The surface that this binder covers on LEA14, a probable desiccation-related protein from Arabidopsis thaliana, is largely nonpolar. It takes in one face of the N-terminal helix and the neighboring loops and strand ends.

The target sequence is: MASLLDKAKDFVADKLTAIPKPEGSVTDVDLKDVNRDSVEYLAKVSVTNPYSHSIPICEISFTFHSAGREIGKGKIPDPGSLKAKDMTALDIPVVVPYSILFNLARDVGVDWDIDYELQIGLTIDLPVVGEFTIPISSKGEIKLPTFKDFF

The starting design, a 64-residue minibinder, is: SPPPLSIDQYGFYTMINEELIELLENGDLDDEERELIEEIIREIEEVLDENAEAIAIKIAKRAQ

Co-folded model of the target and the binder:
């Protein structure tokens, strides 16, 4: 059973999500490593903080989807703050199994342009208010690098 | 004793408090909702008051 203070925190968190949210998008994807069972990409993600105050983040979570399929997810612990009224660049390692890559190739064709959906969670932990997560959603199209792109 | 706030936490906390005060003044709230927000504002302002001097010192050190 939630305490009265916990109910107040949940109510406040809900009201805060009605204000403008940070925006994020994938700006580039690099090939980081090729493994026995997977390919490791480095997704370059830009997050813009529209607030006049820095956001003190304790964790960033992210999940990528394409064609209704989760293609990668992860977390960045203790990333520091998102600077006020500024853009922060994040390098996100994403490990994609070959089975998922094969399904993407069948869906997108030969040019490796994928439609992606990116969900970012910015988790903040403040005294009294507690832990809450600001959700960011972004959609776009990005070209995945292939092995040939590095010769 | 409560943990001290970072400069960024203090600033973000002020932003939250300002948004809650604006919601209290301009929002379409029932009496229960108003009481919840007023309680949170009191708690936030207490934390801000407890940290104000330490934060001012930290800001002055960054400017040097």
């Amino acid at each position: 059973m939630a305490s009265l203070l916990d109910k107040a925190k949940d109510f406040v968190a809900d009201k805060l999500t009605a204000i403008p949210k940070p925006e994020g998008s994938v700006t580039d994807v690099d090939l980081k490593d090729v493994n026995r069972d997977s390919v490791e990409y480095l997704a370059k993600v830009s997050v813009t903080n529209p607030y006049s105050h820095s956001i003190p983040i304790c964790e960033i979570s992210f999940t990528f989807h394409s064609a209704g399929r989760e293609i990668g997810k992860g977390k960045i612990p203790d990333p520091g703050s998102l600077k006020a009224k500024d853009m922060t660049a994040l390098d996100i390692p994403v490990v994609v199994p070959y089975s998922i890559l094969f399904n993407l190739a069948r869906d997108v064709g030969v040019d490796w342009d994928i439609d992606y959906e990116l969900q970012i969670g910015l988790t903040i932990d403040l005294p009294v208010v507690g832990e809450f997560t600001i959700p960011i959603s972004s959609k776009g199209e990005i070209k995945l690098p292939t092995f040939k792109d590095f010769f | 004793s409560p943990p001290p706030l970072s400069i960024d936490q203090y600033g973000f906390y002020t932003m939250i408090n300002e948004e809650l005060i604006e919601l209290l003044e301009n929002g379409d709230l029932d009496d229960e909702e108003r009481e919840l927000i007023e309680e949170i504002i009191r708690e936030i302002e207490e934390v801000l008051d407890e940290n104000a001097e330490a934060i001012a010192i930290k800001i002055a050190k960054r400017a040097q």

All structures and binding outcomes here are computed predictions, not laboratory measurements.

At the outset, the binder's first helix sets F12 among target Y51, I55, P56, I124, L126 and F132, while binder D8, G11 and Y13 make hydrogen bonds to the target's loops. The second helix lays L36, I37 and I40 against target A8, F11 and V12. Each variant is made from the working design, the best so far, and compared with it.

After D31E, L36F, I40K and I59R, the binder is predicted to hold the target about as tightly as before. Binder F36 trades target F11 for L5 and A8, and binder L23 and L29 take up contact with F11. K40 gives up the isoleucine's packing on target A8 and V12, while positions 31 and 59 make no lasting contact. Gains and losses may cancel, and the starting design stays.

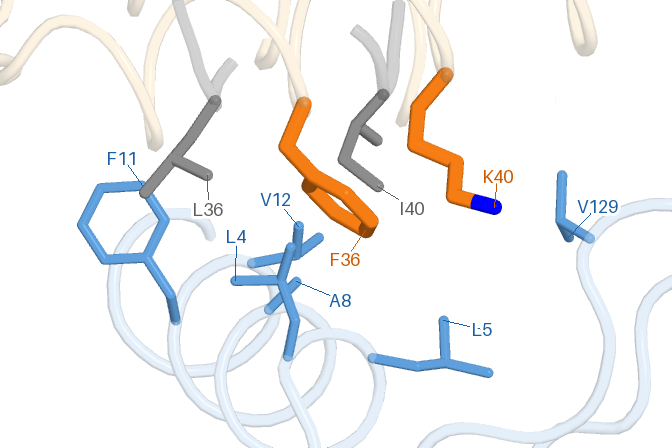
L36F and I40K near target L5, A8, F11 and V12, with old side chains gray, new ones orange and target residues blue. In every panel, a dashed line is a polar contact in that particular model; the text follows the consensus of the predictions, so the two can differ.

The prediction for E19M with E33K is a loss of binding. Binder E19 originally rests on target I19, and E33 on target F11. The variant cannot be placed reliably on the target, so its contacts offer no explanation and neither substitution can be singled out.

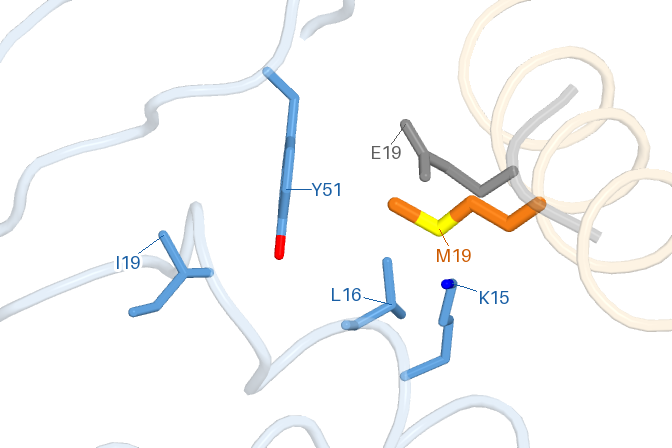
E19M with target K15, L16, I19 and Y51.

For the variant with D8Y, F12H, E19W and L29Y, we would expect binding on par with the working design's. The binder shifts, and H12 touches target Y51, H53 and P127 instead of the phenylalanine's broad nonpolar cluster. Binder Y8 takes over target I55, P56 and L126 and adds backbone hydrogen bonds, W19 spreads around target I19, and Y29 meets target F11. The added aromatic rings plausibly compensate for the missing phenylalanine, but none is kept.

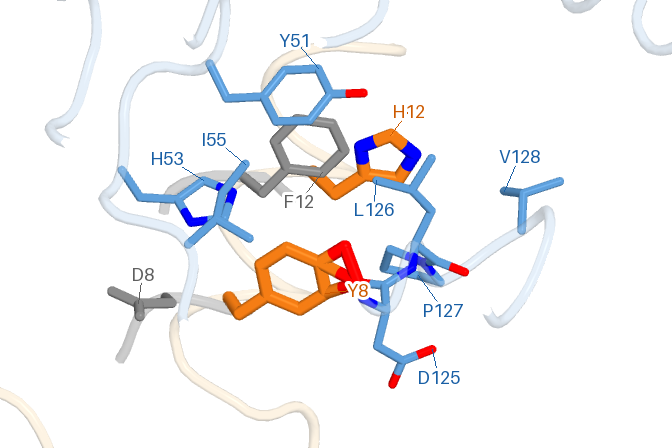
F12H and D8Y with target Y51, H53, I55, D125, L126 and P127.

F12K alone yields a looser binder in the prediction. The ring that gathered target Y51, I55, P56, I124, L126 and F132 is gone, and no dependable pose emerges. The likely reason is that this oily site suits a broad hydrophobic group and cannot repay the cost of burying a charge.

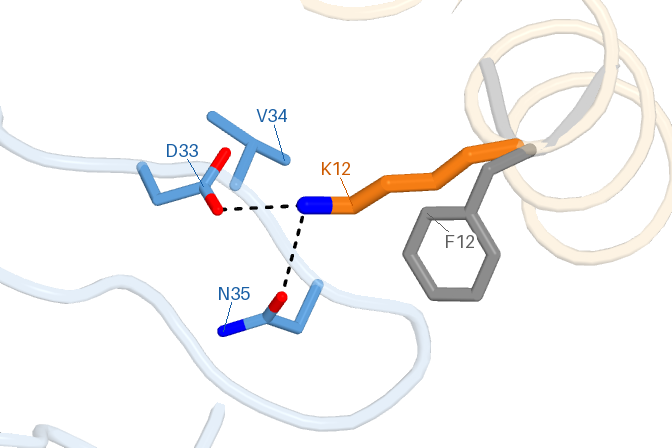
F12K, with the old binder overlaid on the new pose, near target D33, V34 and N35.

Together, G11N, F12Y, Y13F and L23W are a computed loss for binding. In the working design, G11 makes a backbone hydrogen bond to target H53, Y13 bonds to the backbone of target P127, and L23 lies against target K15. The substitutions could disturb any of these, or push a hydroxyl into the nonpolar site of binder F12, but the new pose is too uncertain to tell.

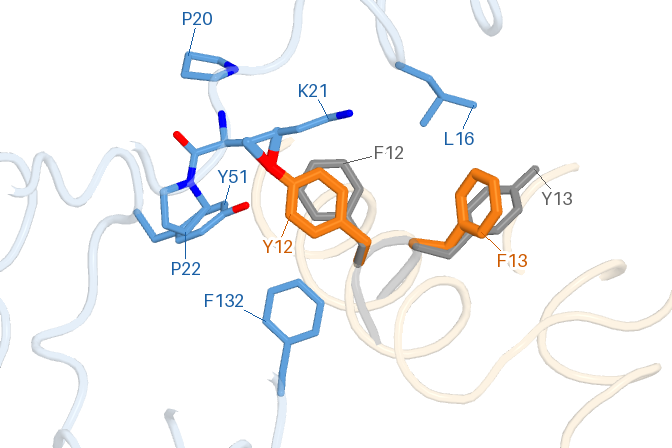
F12Y and Y13F, overlaid on the new pose, near target L16, P20, Y51 and F132.

With L36I present, the binder's hold is expected to stay much the same. The leucine contacts target F11, and isoleucine preserves its size and nonpolar character, although the variant's own contacts are uncertain.

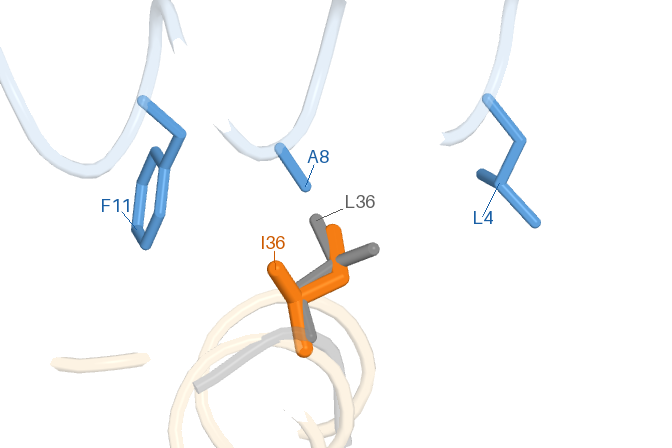
L36I with target L4, A8 and F11.

After L36N and I37Y, the modelled hold is again about as tight as the working design's. Both original side chains lean on target F11, so the result suggests some tolerance here. No trustworthy pose shows how the replacements fit, and the starting design remains in place.

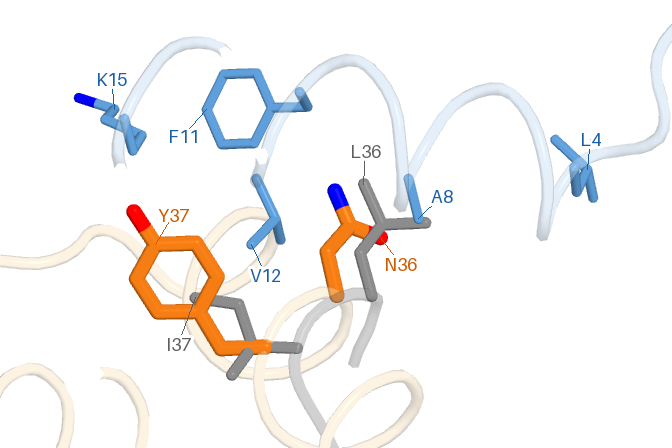
I37Y and L36N with target A8, F11, V12 and K15.

The predicted effect of I40V is a gain in binding. Valine, one carbon smaller, touches the same target residues, A8 and V12, while binder F12 loses contact with target F132. The helices may settle together more easily, but the contacts do not explain the improvement. V40 enters the working design.

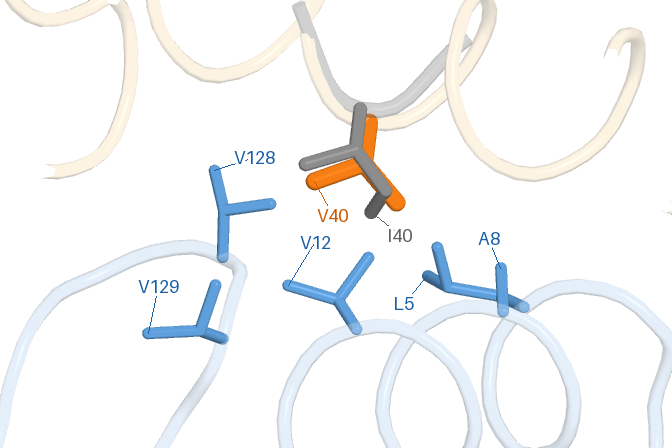
I40V with target A8, V12, V128 and V129.

For the variant with Y13L and E19M, we would expect much stronger binding than the working design's. Binder L13 keeps contact with target L126 but surrenders the tyrosine's packing on P127 and V129, along with its hydrogen bond, and binder F12 also leaves L126. Binder M19 reaches target L16 as well as I19.

A flexible, nonpolar methionine should suit these aliphatic neighbors better than a carboxylate does. Yet E19M also appears in the earlier loss with E33K, and neither of the present substitutions is tested alone, so the credit belongs to the pair. Both are carried forward.

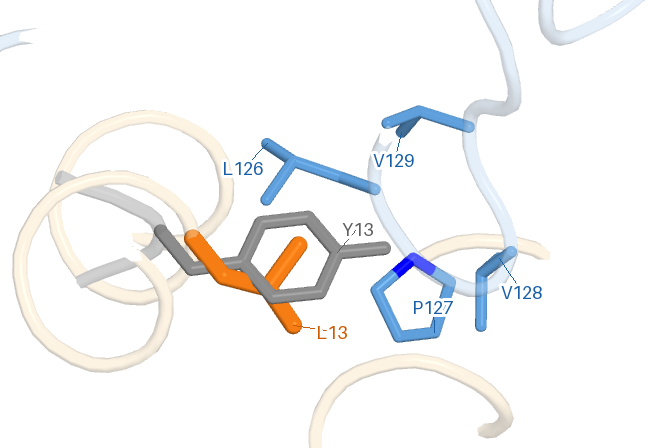
Y13L with target L126, P127, V128 and V129.

L36F, applied to this new working design, yields an equivalent binder in the prediction. Position 36, which by now lies against target L4 and K7, moves to target L4, L5 and A8. A salt bridge forms between binder E22 and target K15, but one between binder E32 and target K7 disappears, as does the contact of binder I37 with target F11. It looks like an even trade and is not adopted.

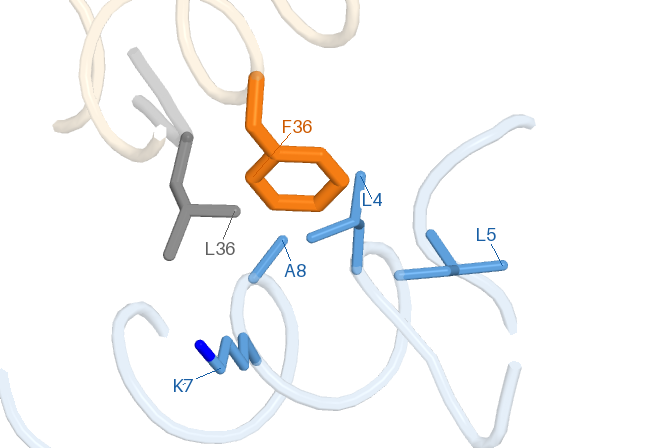
L36F with target L4, L5, K7 and A8.

L23E with L36F is a predicted loss for binding. The binder takes a different pose, in which F36 covers target L4, K7, A8 and F11 but E23 finds no stable partner. Losing the leucine's packing against target F11 and K15 probably matters in this setting, since L36F alone is neutral.

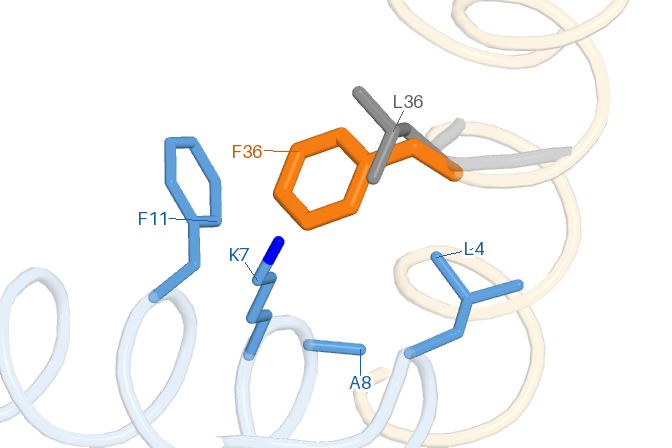
L36F, overlaid on the new pose, with target L4, K7, A8 and F11.

With L23D and I37L present, the binder's hold is expected to loosen greatly. Both original residues contact target F11, and binder L23 also meets target K15. A short, charged aspartate is probably a poor cover for the aromatic ring, though without a credible pose its effect cannot be separated from that of I37L.

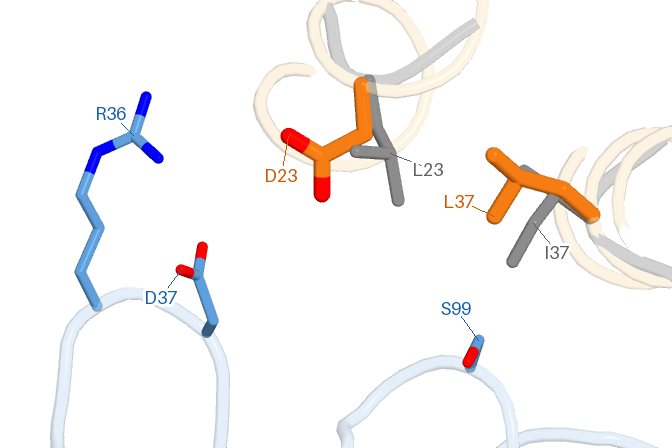
L23D and I37L, overlaid on the new pose, near target R36, D37 and S99.

After E22D, L36F, I37L and E45D, the binder is predicted to hold more loosely than the working design. Binder L37 fails to keep the isoleucine's contact with target F11, F36 sits on target L4 and L5, and the salt bridge from binder E32 to target K7 is lost. D22 only grazes target K15, and position 45 stays out of contact. I37L has now figured in two losses, which suggests that side-chain shape matters there without proving it.

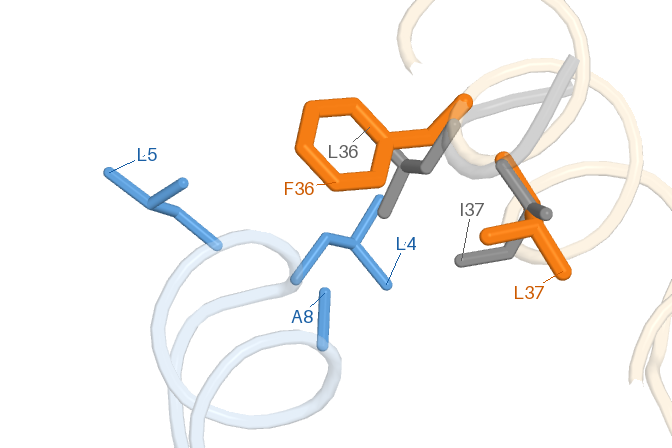
L36F and I37L, overlaid on the new pose, with target L4, L5 and A8.

The computed result of L29P, E32D, E39R and V40K is a large loss of binding. In the working design, E32 pairs with target K7 and V40 rests on target A8, while L29 and E39 only brush the target. Shortening the acid and adding positive charges near a lysine-bearing helix could both hurt, but the variant has no well-defined placement in which to check this.

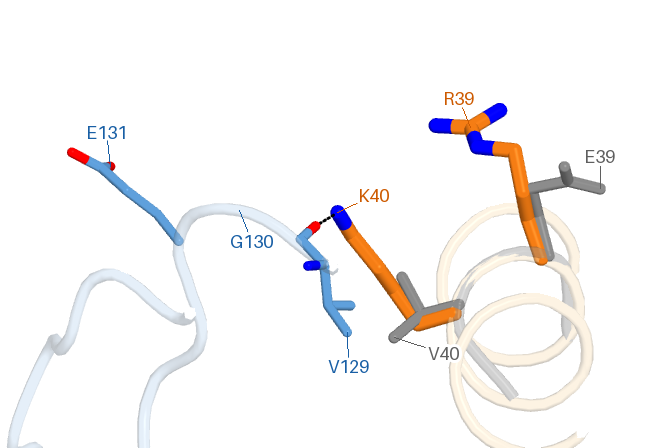
V40K and E39R, overlaid on the new pose, near target V129, G130 and E131.

For the variant with L5I, F12Y, L13I and E43F, we would expect far weaker binding. Binder L5, L13 and E43 normally meet target P127, L126 and V128, respectively, so the grip on this loop changes along with the ring at position 12. The new contacts are unresolved. Tyrosine at 12 again accompanies a loss, and again it is not isolated.

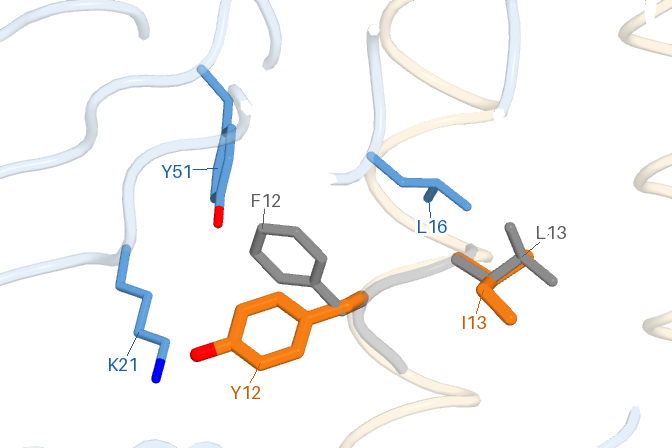
F12Y and L13I, overlaid on the new pose, near target L16, K21 and Y51.

T14S, L23E, L36F and V40L together yield a binder predicted to be tighter. Binder L40 touches target L4 as well as A8, F36 adds target F11 to L4 and K7, and E23 forms a salt bridge with target K15. Position 14 makes no persistent contact before or after. Elsewhere, binder F12 gains target L16, and binder M19 exchanges target I19 for K15.

Because L23E and L36F by themselves are a loss on the same background, the difference lies with V40L, T14S or both. The leucine is the likelier cause, as its longer reach may steady a pose in which the ring and the glutamate both find partners. All four substitutions join the working design.

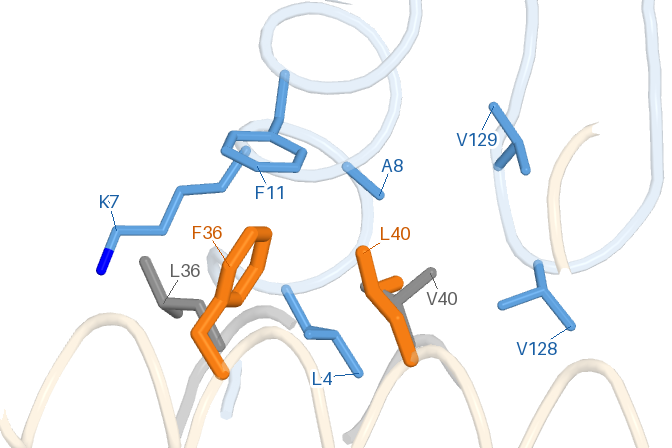
L36F and V40L with target L4, K7, A8 and F11.

The combination of D8Q, F12L, I37V and V47W is a large predicted loss for binding. Binder Q8 lacks the aspartate's hydrogen bond to target S81. L12 keeps target I55 and P56 and picks up L126, but no longer reaches L16, Y51 or I124. Since binder V37 retains target F11 and W47 adds target V128, the damage more probably comes from positions 8 and 12. The variant is set aside.

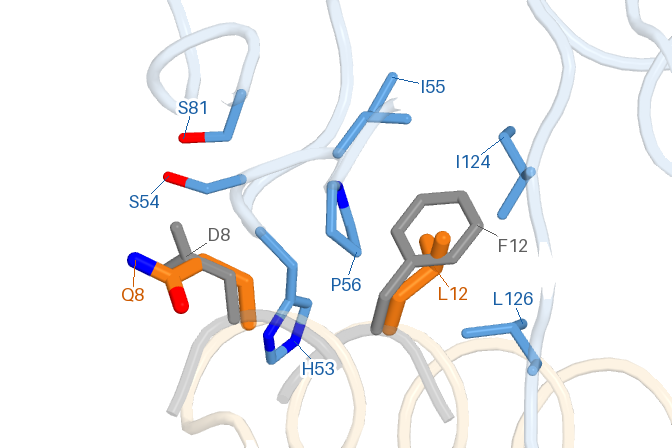
F12L and D8Q with target S54, I55, P56, S81, I124 and L126.

The best design overall carries Y13L, T14S, E19M, L23E, L36F and I40L relative to the start. It is predicted to bind far better than the starting design, and its interface is modelled with confidence.

Its sequence is: SPPPLSIDQYGFLSMINEMLIEELENGDLDDEEREFIEELIREIEEVLDENAEAIAIKIAKRAQ

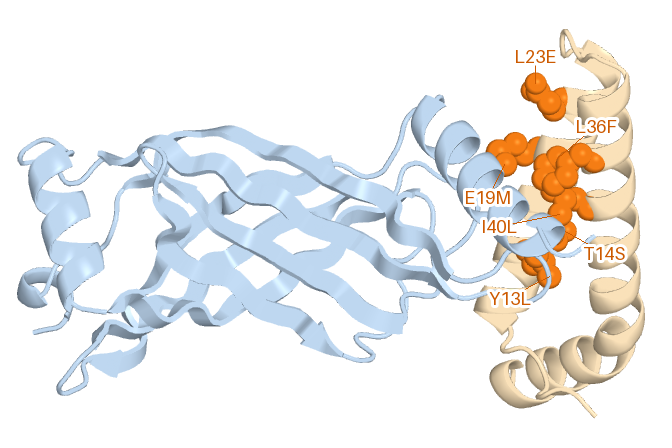
The whole final complex, with the target pale blue, the binder pale orange and side chains that differ from the start as orange spheres.

Against LEA14, the predictions favor a binder that covers both the loop cluster and the N-terminal helix with well-fitted nonpolar side chains. Phenylalanine at binder position 12 is the central residue, lying among target L16, Y51, I55, P56 and I124. Around it, the favored design keeps aspartate at 8 for a hydrogen bond to target S81, and pairs leucine at 13, on target L126, with methionine at 19, on target K15 and L16.

Along the target's helix, the predictions favor isoleucine at binder position 37 against target F11 and an aliphatic residue at 40 against target A8. Phenylalanine at 36 and a salt-bridging glutamate at 23 belong to a gain only in the company of binder L40 and S14. The clearest thing to avoid is lysine at 12. Tyrosine or leucine at 12, aspartate at 23, leucine at 37 and lysine at 40 also call for caution, although the evidence against them comes only from combined substitutions.